Researcher: The target is beta-hydroxyacyl-ACP dehydratase from Pseudomonadota: MSPFPAPDALLPHRSPNLLISGLTACTADHVAAYAEIVPDQWYSDAKGGMPAWVGIELMAQAIAAFVGMEGRRNGRPPKIGYLLGTRAYRSEWPTFPAHTRIDIKAELVFRDDSGLGAFDCTLHHDGMQIADATLKVYETPDHE

The starting minibinder is: QSDKKLEITLELEGLDEKNPTPEKIKKEQKEAFKNALKQIDPKDPQYKIMKDFIETKLPEIQFFLN

Modelled complex:
């Protein structure tokens, strides 16, 4: 049903570290993805939920997928990117419960020739925003 | 059992603003996560999960394209 490649075709991440389940949209300046929260993972709490701080990685993997899609559309070699951080990651929920779908959105805000970029990111459940951050990233321009 | 909102800062310090190396970025990421851990109540069950994550080899590779 999805017109997008599976995440393992876009990202180098693999189990147990590939956390996003798929893309639902991708344009020149934004990406939407989703994650199915499953129990019995390295991050799972006693109830099988994902601690909210892991949502930073959900956002980062959506950004990585955006970069992967961009490379495929433009015939460019793969880039290596790094999370530099965020001044504020905020989540309304302390934990994302097991068997919940979390929708992820990231919008490109800034990108320069040095490889520095910033994305405004949000997490949603059932159409309600539950988390936000502006993530700073670094994309290597050459072999790295 | 906490139902509090989560707010944390995760920022790398000490990077050369022009051309950071992957090695320096990975080192500063680990330090940034150590600082983020200080922002979580040690009695919160999430603290131990993050602490264990920081102390393994996984943070240097698994949060980023590589």
């Amino acid at each position: 049903m999805s017109p997008f490649p599976a995440p393992d075709a876009l990202l180098p991440h693999r189990s147990p570290n590939l956390l996003i389940s798929g893309l639902t949209a991708c344009t020149a300046d934004h990406v939407a993805a989703y994650a199915e929260i499953v129990p019995d993972q390295w991050y799972s709490d006693a109830k099988g939920g994902m601690p909210a701080w892991v949502g930073i990685e959900l956002m980062a993997q959506a950004i990585a997928a955006f970069v992967g899609m961009e490379g495929r559309r433009n015939g460019r070699p793969p880039k290596i990117g790094y999370l530099l951080g965020t001044r504020a990651y905020r989540s309304e929920w302390p934990t994302f419960p097991a068997h919940t779908r979390i929708d992820i959105k990231a919008e490109l805000v800034f990108r320069d020739d040095s490889g520095l970029g910033a994305f405004d990111c949000t997490l949603h459940h059932d159409g309600m925003q539950i988390a936000d951050a502006t993530l700073k990233v670094y994309e290597t321009p050459d072999h790295e | 059992q906490s139902d509090k909102k989560l707010e944390i800062t995760l920022e790398l310090e000490g990077l050369d603003e022009k051309n950071p190396t992957p090695e320096k970025i990975k080192k500063e990421q680990k330090e940034a996560f150590k600082n983020a851990l200080k922002q979580i109540d040690p009695k919160d069950p999430q603290y131990k999960i993050m602490k264990d994550f920081i102390e393994t080899k996984l943070p240097e590779i698994q949060f980023f394209l590589n």

Modeller: All structures and binding effects here are computed predictions, presumably reasonable but not measured.

Researcher: What happens to binding if we go with L12M and F63G in the binder?

Modeller: Predicted binding is roughly unchanged, so the parent sequence stays. Met12 still rests against target Leu84 but lacks leucine's backbone hydrogen bond to it. Gly63 forms a backbone hydrogen bond to target His13, which phenylalanine only grazes.

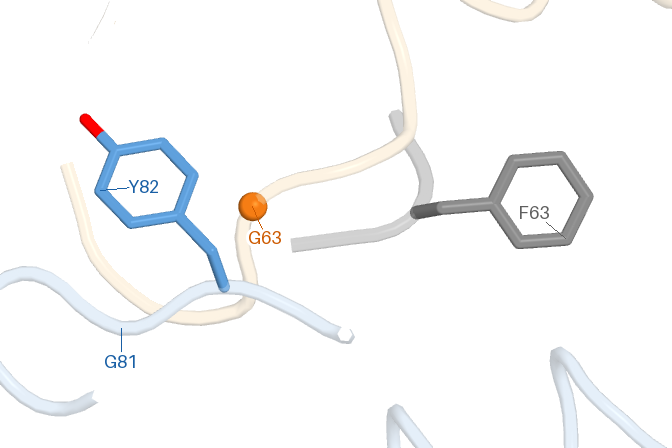
F63G near target Gly81 and Tyr82, with the old binder overlaid on the new pose, the old side chain gray, the new orange and target residues blue. In every panel, a dashed line is a polar contact in that particular model; only those that persist from model to model count as bonds in the text.

Researcher: How do Q46F and F63L look for binding?

Modeller: Poor; modelled binding deteriorates, and both swaps are dropped. Phe46 lies against target Trp93 and Pro94, giving up glutamine's contacts with Pro51 and Trp53 and its hydrogen bond to the Pro94 backbone. Leu63 reaches target Trp42 and Glu57. Either swap could be responsible.

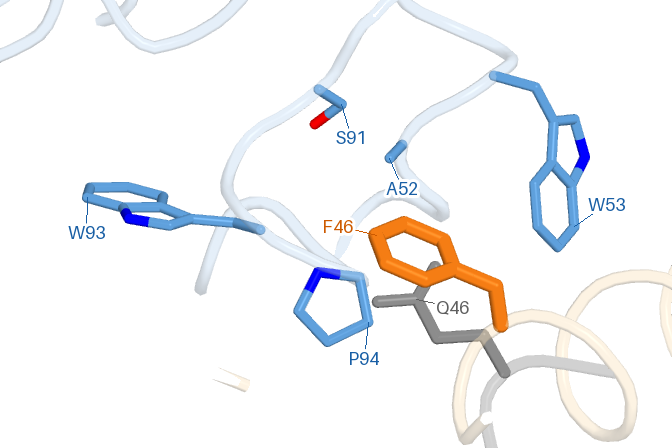
Q46F, overlaid, with target Ala52, Trp53, Trp93 and Pro94.

Researcher: True or false: relative to the parent sequence, L12K with K18T favors binding.

Modeller: False; binding is predicted to be unaffected, and neither is kept. Lys12 loses leucine's packing and backbone bond with target Leu84, and Thr18 loses a faint touch on target Ser114. Those contacts appear dispensable.

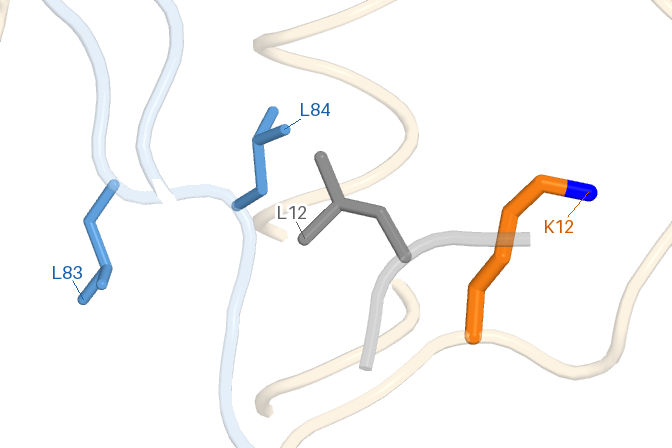
L12K beside target Leu83 and Leu84.

Researcher: Do Q62V and F64H give better affinity than the parent sequence has?

Modeller: No, about equal predicted affinity, so the parent stays. His64 settles against target Pro12 and Ile80, whereas phenylalanine meets Tyr82, possibly an even trade. Binder position 62 remains at the fringe of the interface.

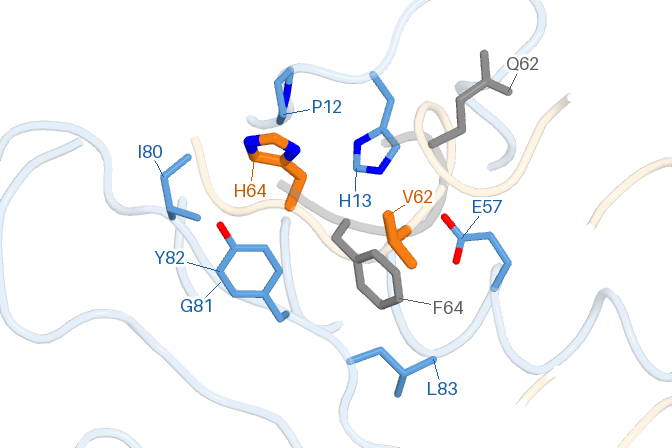
F64H and Q62V with target Pro12, Glu57, Ile80 and Tyr82.

Researcher: Could K26I with Q62T cost the binder some grip?

Modeller: No, the modelled grip stays as before, and neither is adopted. Ile26 brushes target Tyr82 where lysine has no lasting contact, and Thr62 only skims target His13. Both seem too peripheral to matter much.

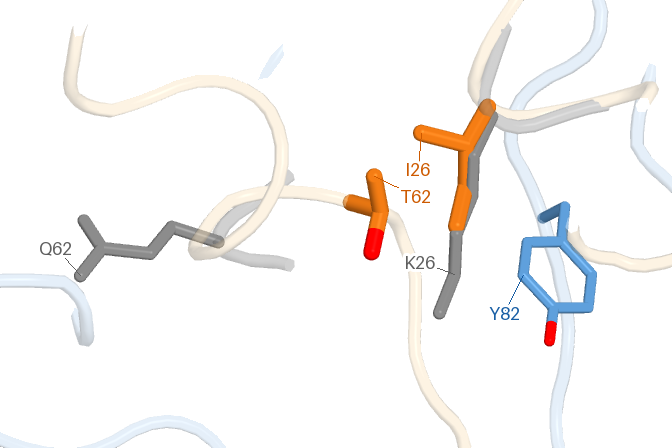
Q62T and K26I, overlaid, near target Tyr82.

Researcher: Would the Q62G and F63I mutant hurt the binder's grip?

Modeller: No, binding is expected to hold steady. Ile63 leans on target Tyr82, replacing phenylalanine's glancing contacts, while Gly62 hardly reaches target Glu57. The added hydrophobic contact brings no evident benefit, and the parent stays.

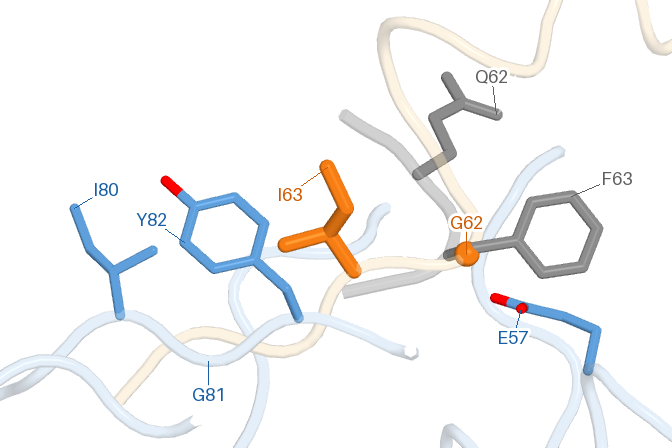
F63I and Q62G, overlaid, with target Glu57, Ile80 and Tyr82.

Researcher: What happens to binding with K26R and F63V?

Modeller: Nothing really, in the prediction, so neither carries forward. Val63 finds target Leu83 and Arg26 grazes target Tyr82. Meanwhile, binder Ile8 loses target Ile56 and Tyr89, which may offset those gains.

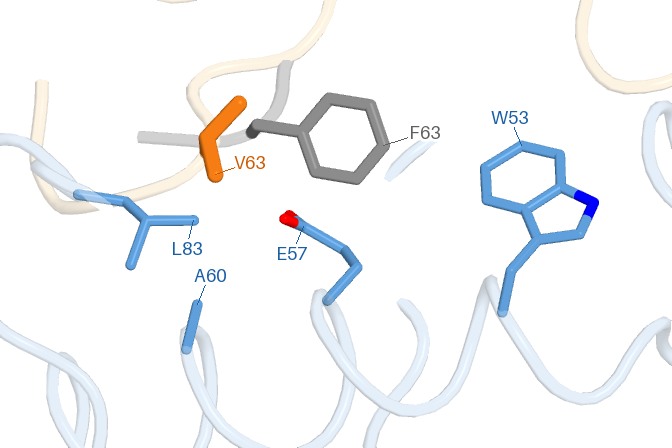
F63V among target Trp53, Glu57, Ala60 and Leu83.

Researcher: How do F33W and F63G look?

Modeller: Promising: predicted binding improves, and this mutant becomes the parent sequence. In the binder's first helix, Trp33 keeps phenylalanine's contact with target Trp53 and adds Ile56. Binder Ile49 and Ile8 also gain Trp53, though Ile8 leaves target Ile56 and Tyr89. Gly63 makes only faint contact. The larger ring plausibly fills this hydrophobic patch better, since F63G brings no gain alongside L12M, but neither swap appears alone.

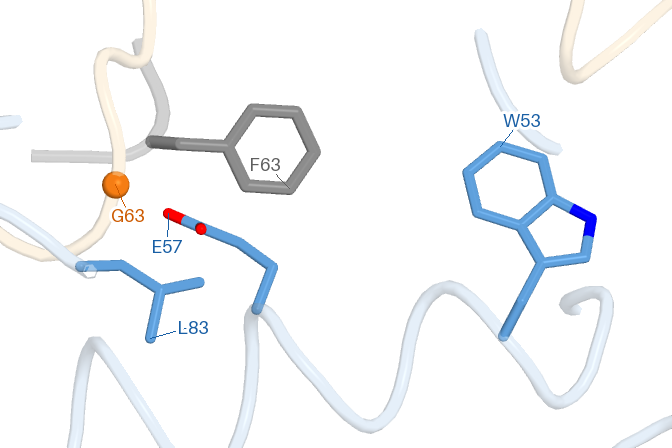
F63G near target Trp53, Glu57 and Leu83.

Researcher: True or false: I49F with L65M favors binding over this new parent.

Modeller: False; the pair is predicted to disfavor binding and is dropped. Binder Ile49 fits against target Tyr43, Asp45, Pro51 and Trp53, while Phe49 retains only Asp45. Met65 gains packing over leucine and a backbone bond with target Gly81. That suggests a poorly fitting ring at 49, without isolating it.

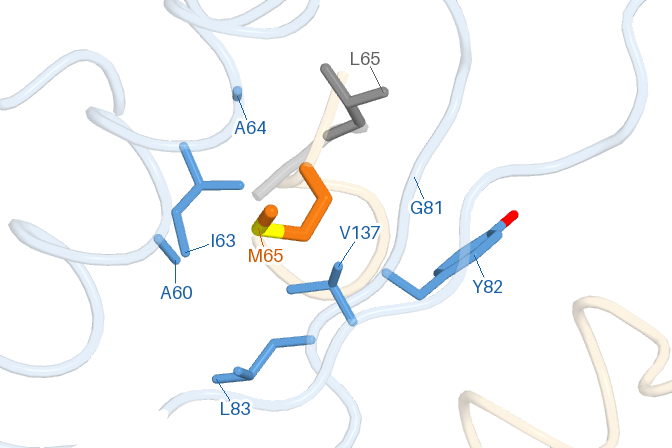
L65M with target Ile63, Gly81, Tyr82 and Val137.

Researcher: Do L6F and T9K give better affinity?

Modeller: No, computed affinity is about equal, so the parent stays. On the binder's strand, Phe6 preserves leucine's contacts with target Ala52, Trp53 and Tyr89 and its backbone bond with Ser91. Lys9 still touches target Arg87 but loses threonine's hydrogen bond. Pairing through the backbone may make this strand tolerant.

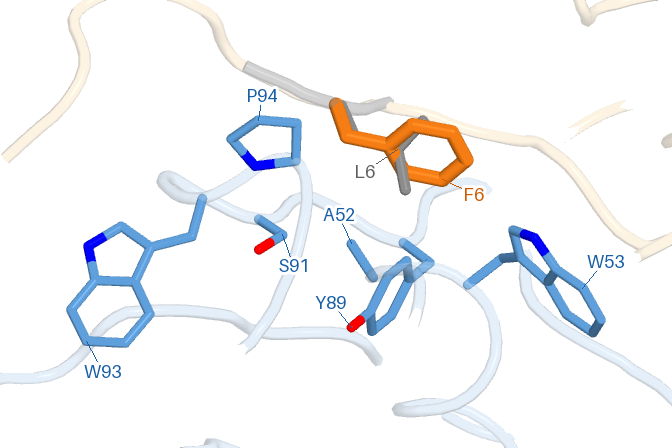
L6F against target Ala52, Trp53, Tyr89 and Ser91.

Researcher: Could M50A with K57D cost some grip?

Modeller: Yes, the predicted grip loosens greatly, and both are rejected. Asp57 loses lysine's hydrogen bond to target Asn17 and its packing against Trp42. Ala50 still touches target Trp53, but offers much less hydrophobic surface than methionine. Shortening either side chain could undermine the binder's second helix, as could the new negative charge.

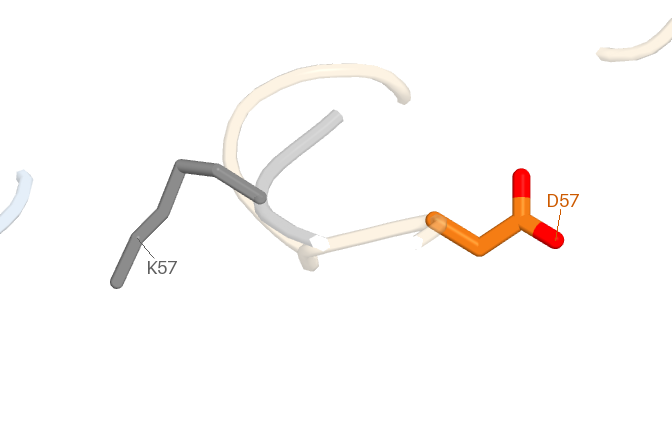
K57D, overlaid, with no target residue close enough to draw.

Researcher: Would the K57I and L65F mutant hurt the grip?

Modeller: No, modelled binding holds steady, and the parent stays. Ile57 cannot form lysine's hydrogen bond but lies against target Asn17 and Trp42, so nonpolar contact may suffice there. Phe65 keeps target Gly81 and trades Ala64 for Val67, Ile80 and Glu139.

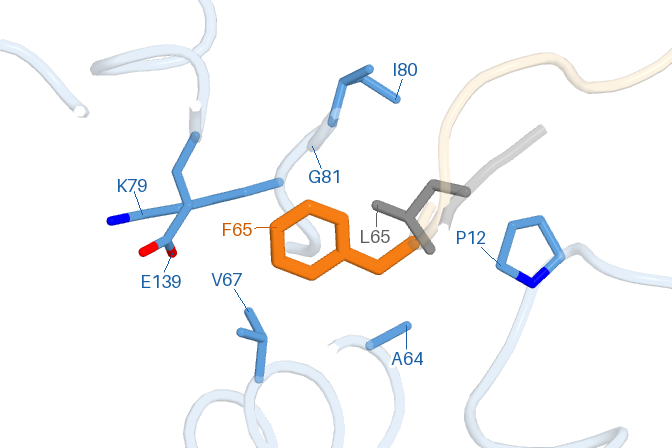
L65F, overlaid, with target Val67, Ile80, Gly81 and Glu139.

Researcher: What happens if we go with E17R and I61Q?

Modeller: Predicted binding barely moves, and neither is kept. Gln61 exchanges isoleucine's packing against target Asn17, Trp42 and Glu57 for a hydrogen bond to Glu57. Binder Arg17 brings a positive charge near target Lys136, a potential repulsion with no apparent net cost.

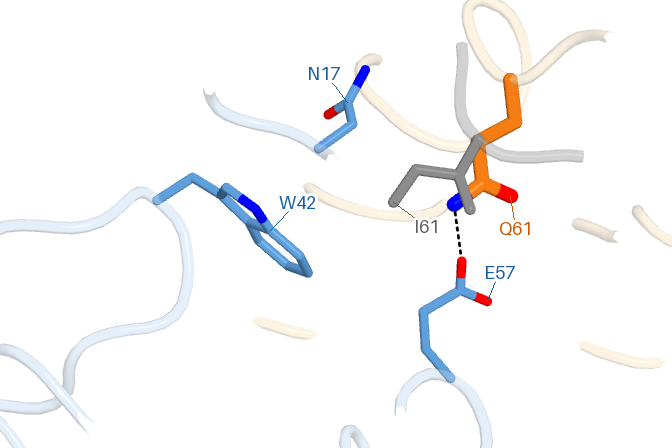
I61Q beside target Asn17, Trp42 and Glu57.

Researcher: How do L6Y and M50R look for binding?

Modeller: Very poor; computed binding deteriorates sharply, and both are dropped. Tyr6 keeps the backbone bond with target Ser91 but abandons Ala52, Trp53 and Tyr89 for Pro94. Arg50 still meets target Trp53, now with a charged side chain. Added polarity from either swap may suit this hydrophobic patch badly.

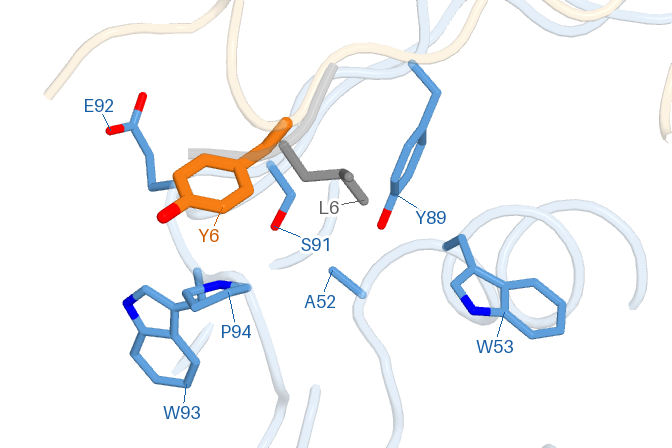
L6Y with target Ala52, Trp53, Tyr89, Ser91 and Pro94.

Researcher: True or false: E7Y with F64L favors binding.

Modeller: False; expected binding is unaffected, and the parent stays. Tyr7 loses glutamate's salt bridge with target Arg90 but lies along Arg90 and Ala88. Leu64 contacts target Tyr82 instead of phenylalanine's broader patch around target Ile63 and Gly81. The contacts don't explain why these losses cost so little.

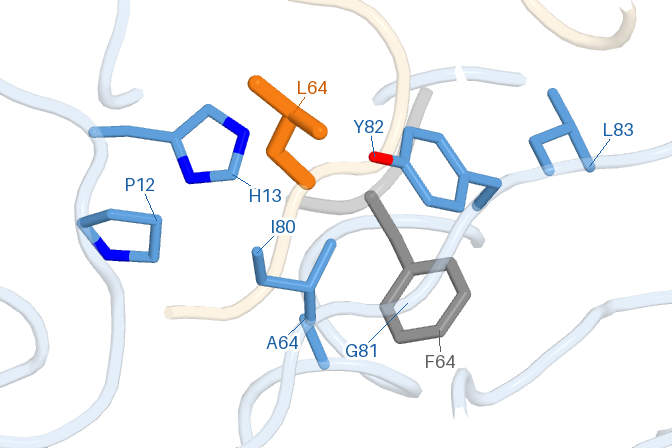
F64L near target Ala64, Ile80, Gly81 and Tyr82.

Researcher: Does E7Y with I49P give better affinity?

Modeller: No, poorer predicted affinity, so neither is kept. Pro49 holds only target Pro51, losing Tyr43, Asp45 and Trp53, and proline can also disturb a helix. Tyr7 makes the same contacts as in the previous, neutral mutant, which points to I49P as the likelier cause.

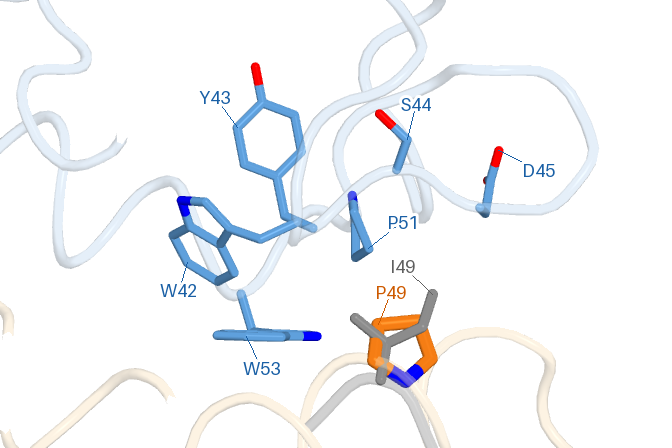
I49P with target Tyr43, Asp45, Pro51 and Trp53.

Researcher: Could Q46A with K57I cost the binder some grip?

Modeller: No, the predicted grip tightens, and this mutant becomes the parent sequence. Ala46 keeps target Pro51 and replaces glutamine's hydrogen bonds to Pro94 and Thr95 with one from its own backbone to Trp53. Ile57 again rests on target Asn17 and Trp42, and binder Ile8 returns from target Trp53 to Ile56 and Tyr89. K57I is neutral alongside L65F, so the small alanine may be helping the helix settle, though the gain belongs to the pair.

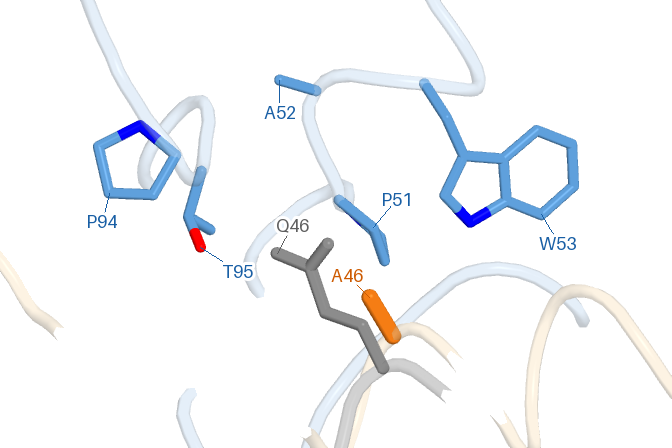
Q46A beside target Pro51, Trp53, Pro94 and Thr95.

Researcher: Would the E7T and Y47H mutant hurt the grip?

Modeller: No, binding is predicted to hold steady, and the parent stays. Thr7 only skims target Arg90, against which glutamate packs, and binder position 47 has no lasting target contact with either side chain.

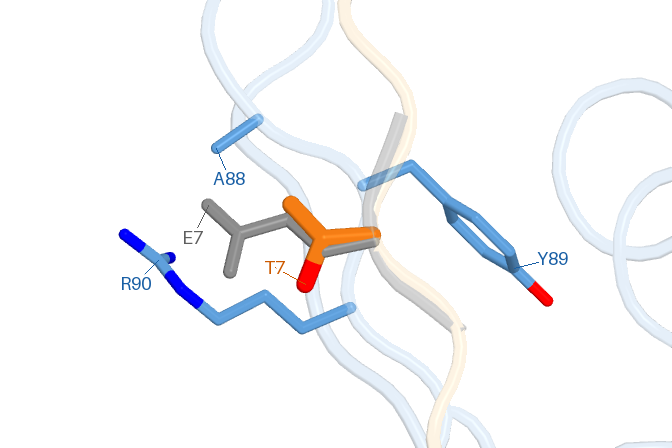
E7T near target Ala88, Tyr89 and Arg90.

Researcher: Which design comes out best?

Modeller: The one carrying F33W, Q46A, K57I and F63G. It is predicted to bind far better than the start, with a confidently modelled interface. Its sequence is: QSDKKLEITLELEGLDEKNPTPEKIKKEQKEAWKNALKQIDPKDPAYKIMKDFIETILPEIQGFLN

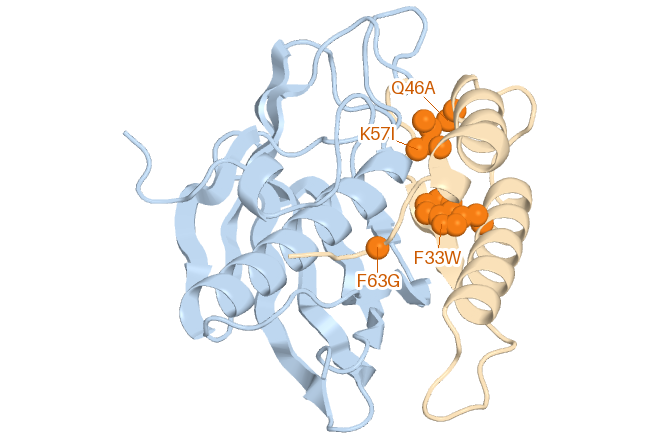
The final complex, with the target pale blue, the binder pale orange and the changed side chains as orange spheres.

Researcher: What does this target want from a binder?

Modeller: The predictions favor a paired strand beside hydrophobic cover for target Trp53. Binder Leu6, Ile8 and Leu10 form backbone bonds with target Ser91, Tyr89 and Thr86, while binder Leu6, Trp33, Met50 and Phe53 surround that tryptophan. Binder Pro22 and Ile25 cover target Tyr82, though their importance is untested.

Because the swaps come in pairs, individual preferences are inferences. On the binder, the predictions lean toward leucine or phenylalanine at 6, tryptophan at 33, a small residue at 46, isoleucine at 49 and methionine at 50. Position 57 seems to need enough hydrocarbon to reach target Trp42, as isoleucine and lysine have. Binder positions 7, 12 and 61 to 64 tolerate varied side chains, and new contacts there seldom coincide with a gain.

The predictions argue against phenylalanine at 46 and phenylalanine or proline at 49. The strongest warning is against shrinking or charging Met50: both of the largest predicted losses include such a swap, one with aspartate at 57 and the other with tyrosine at 6.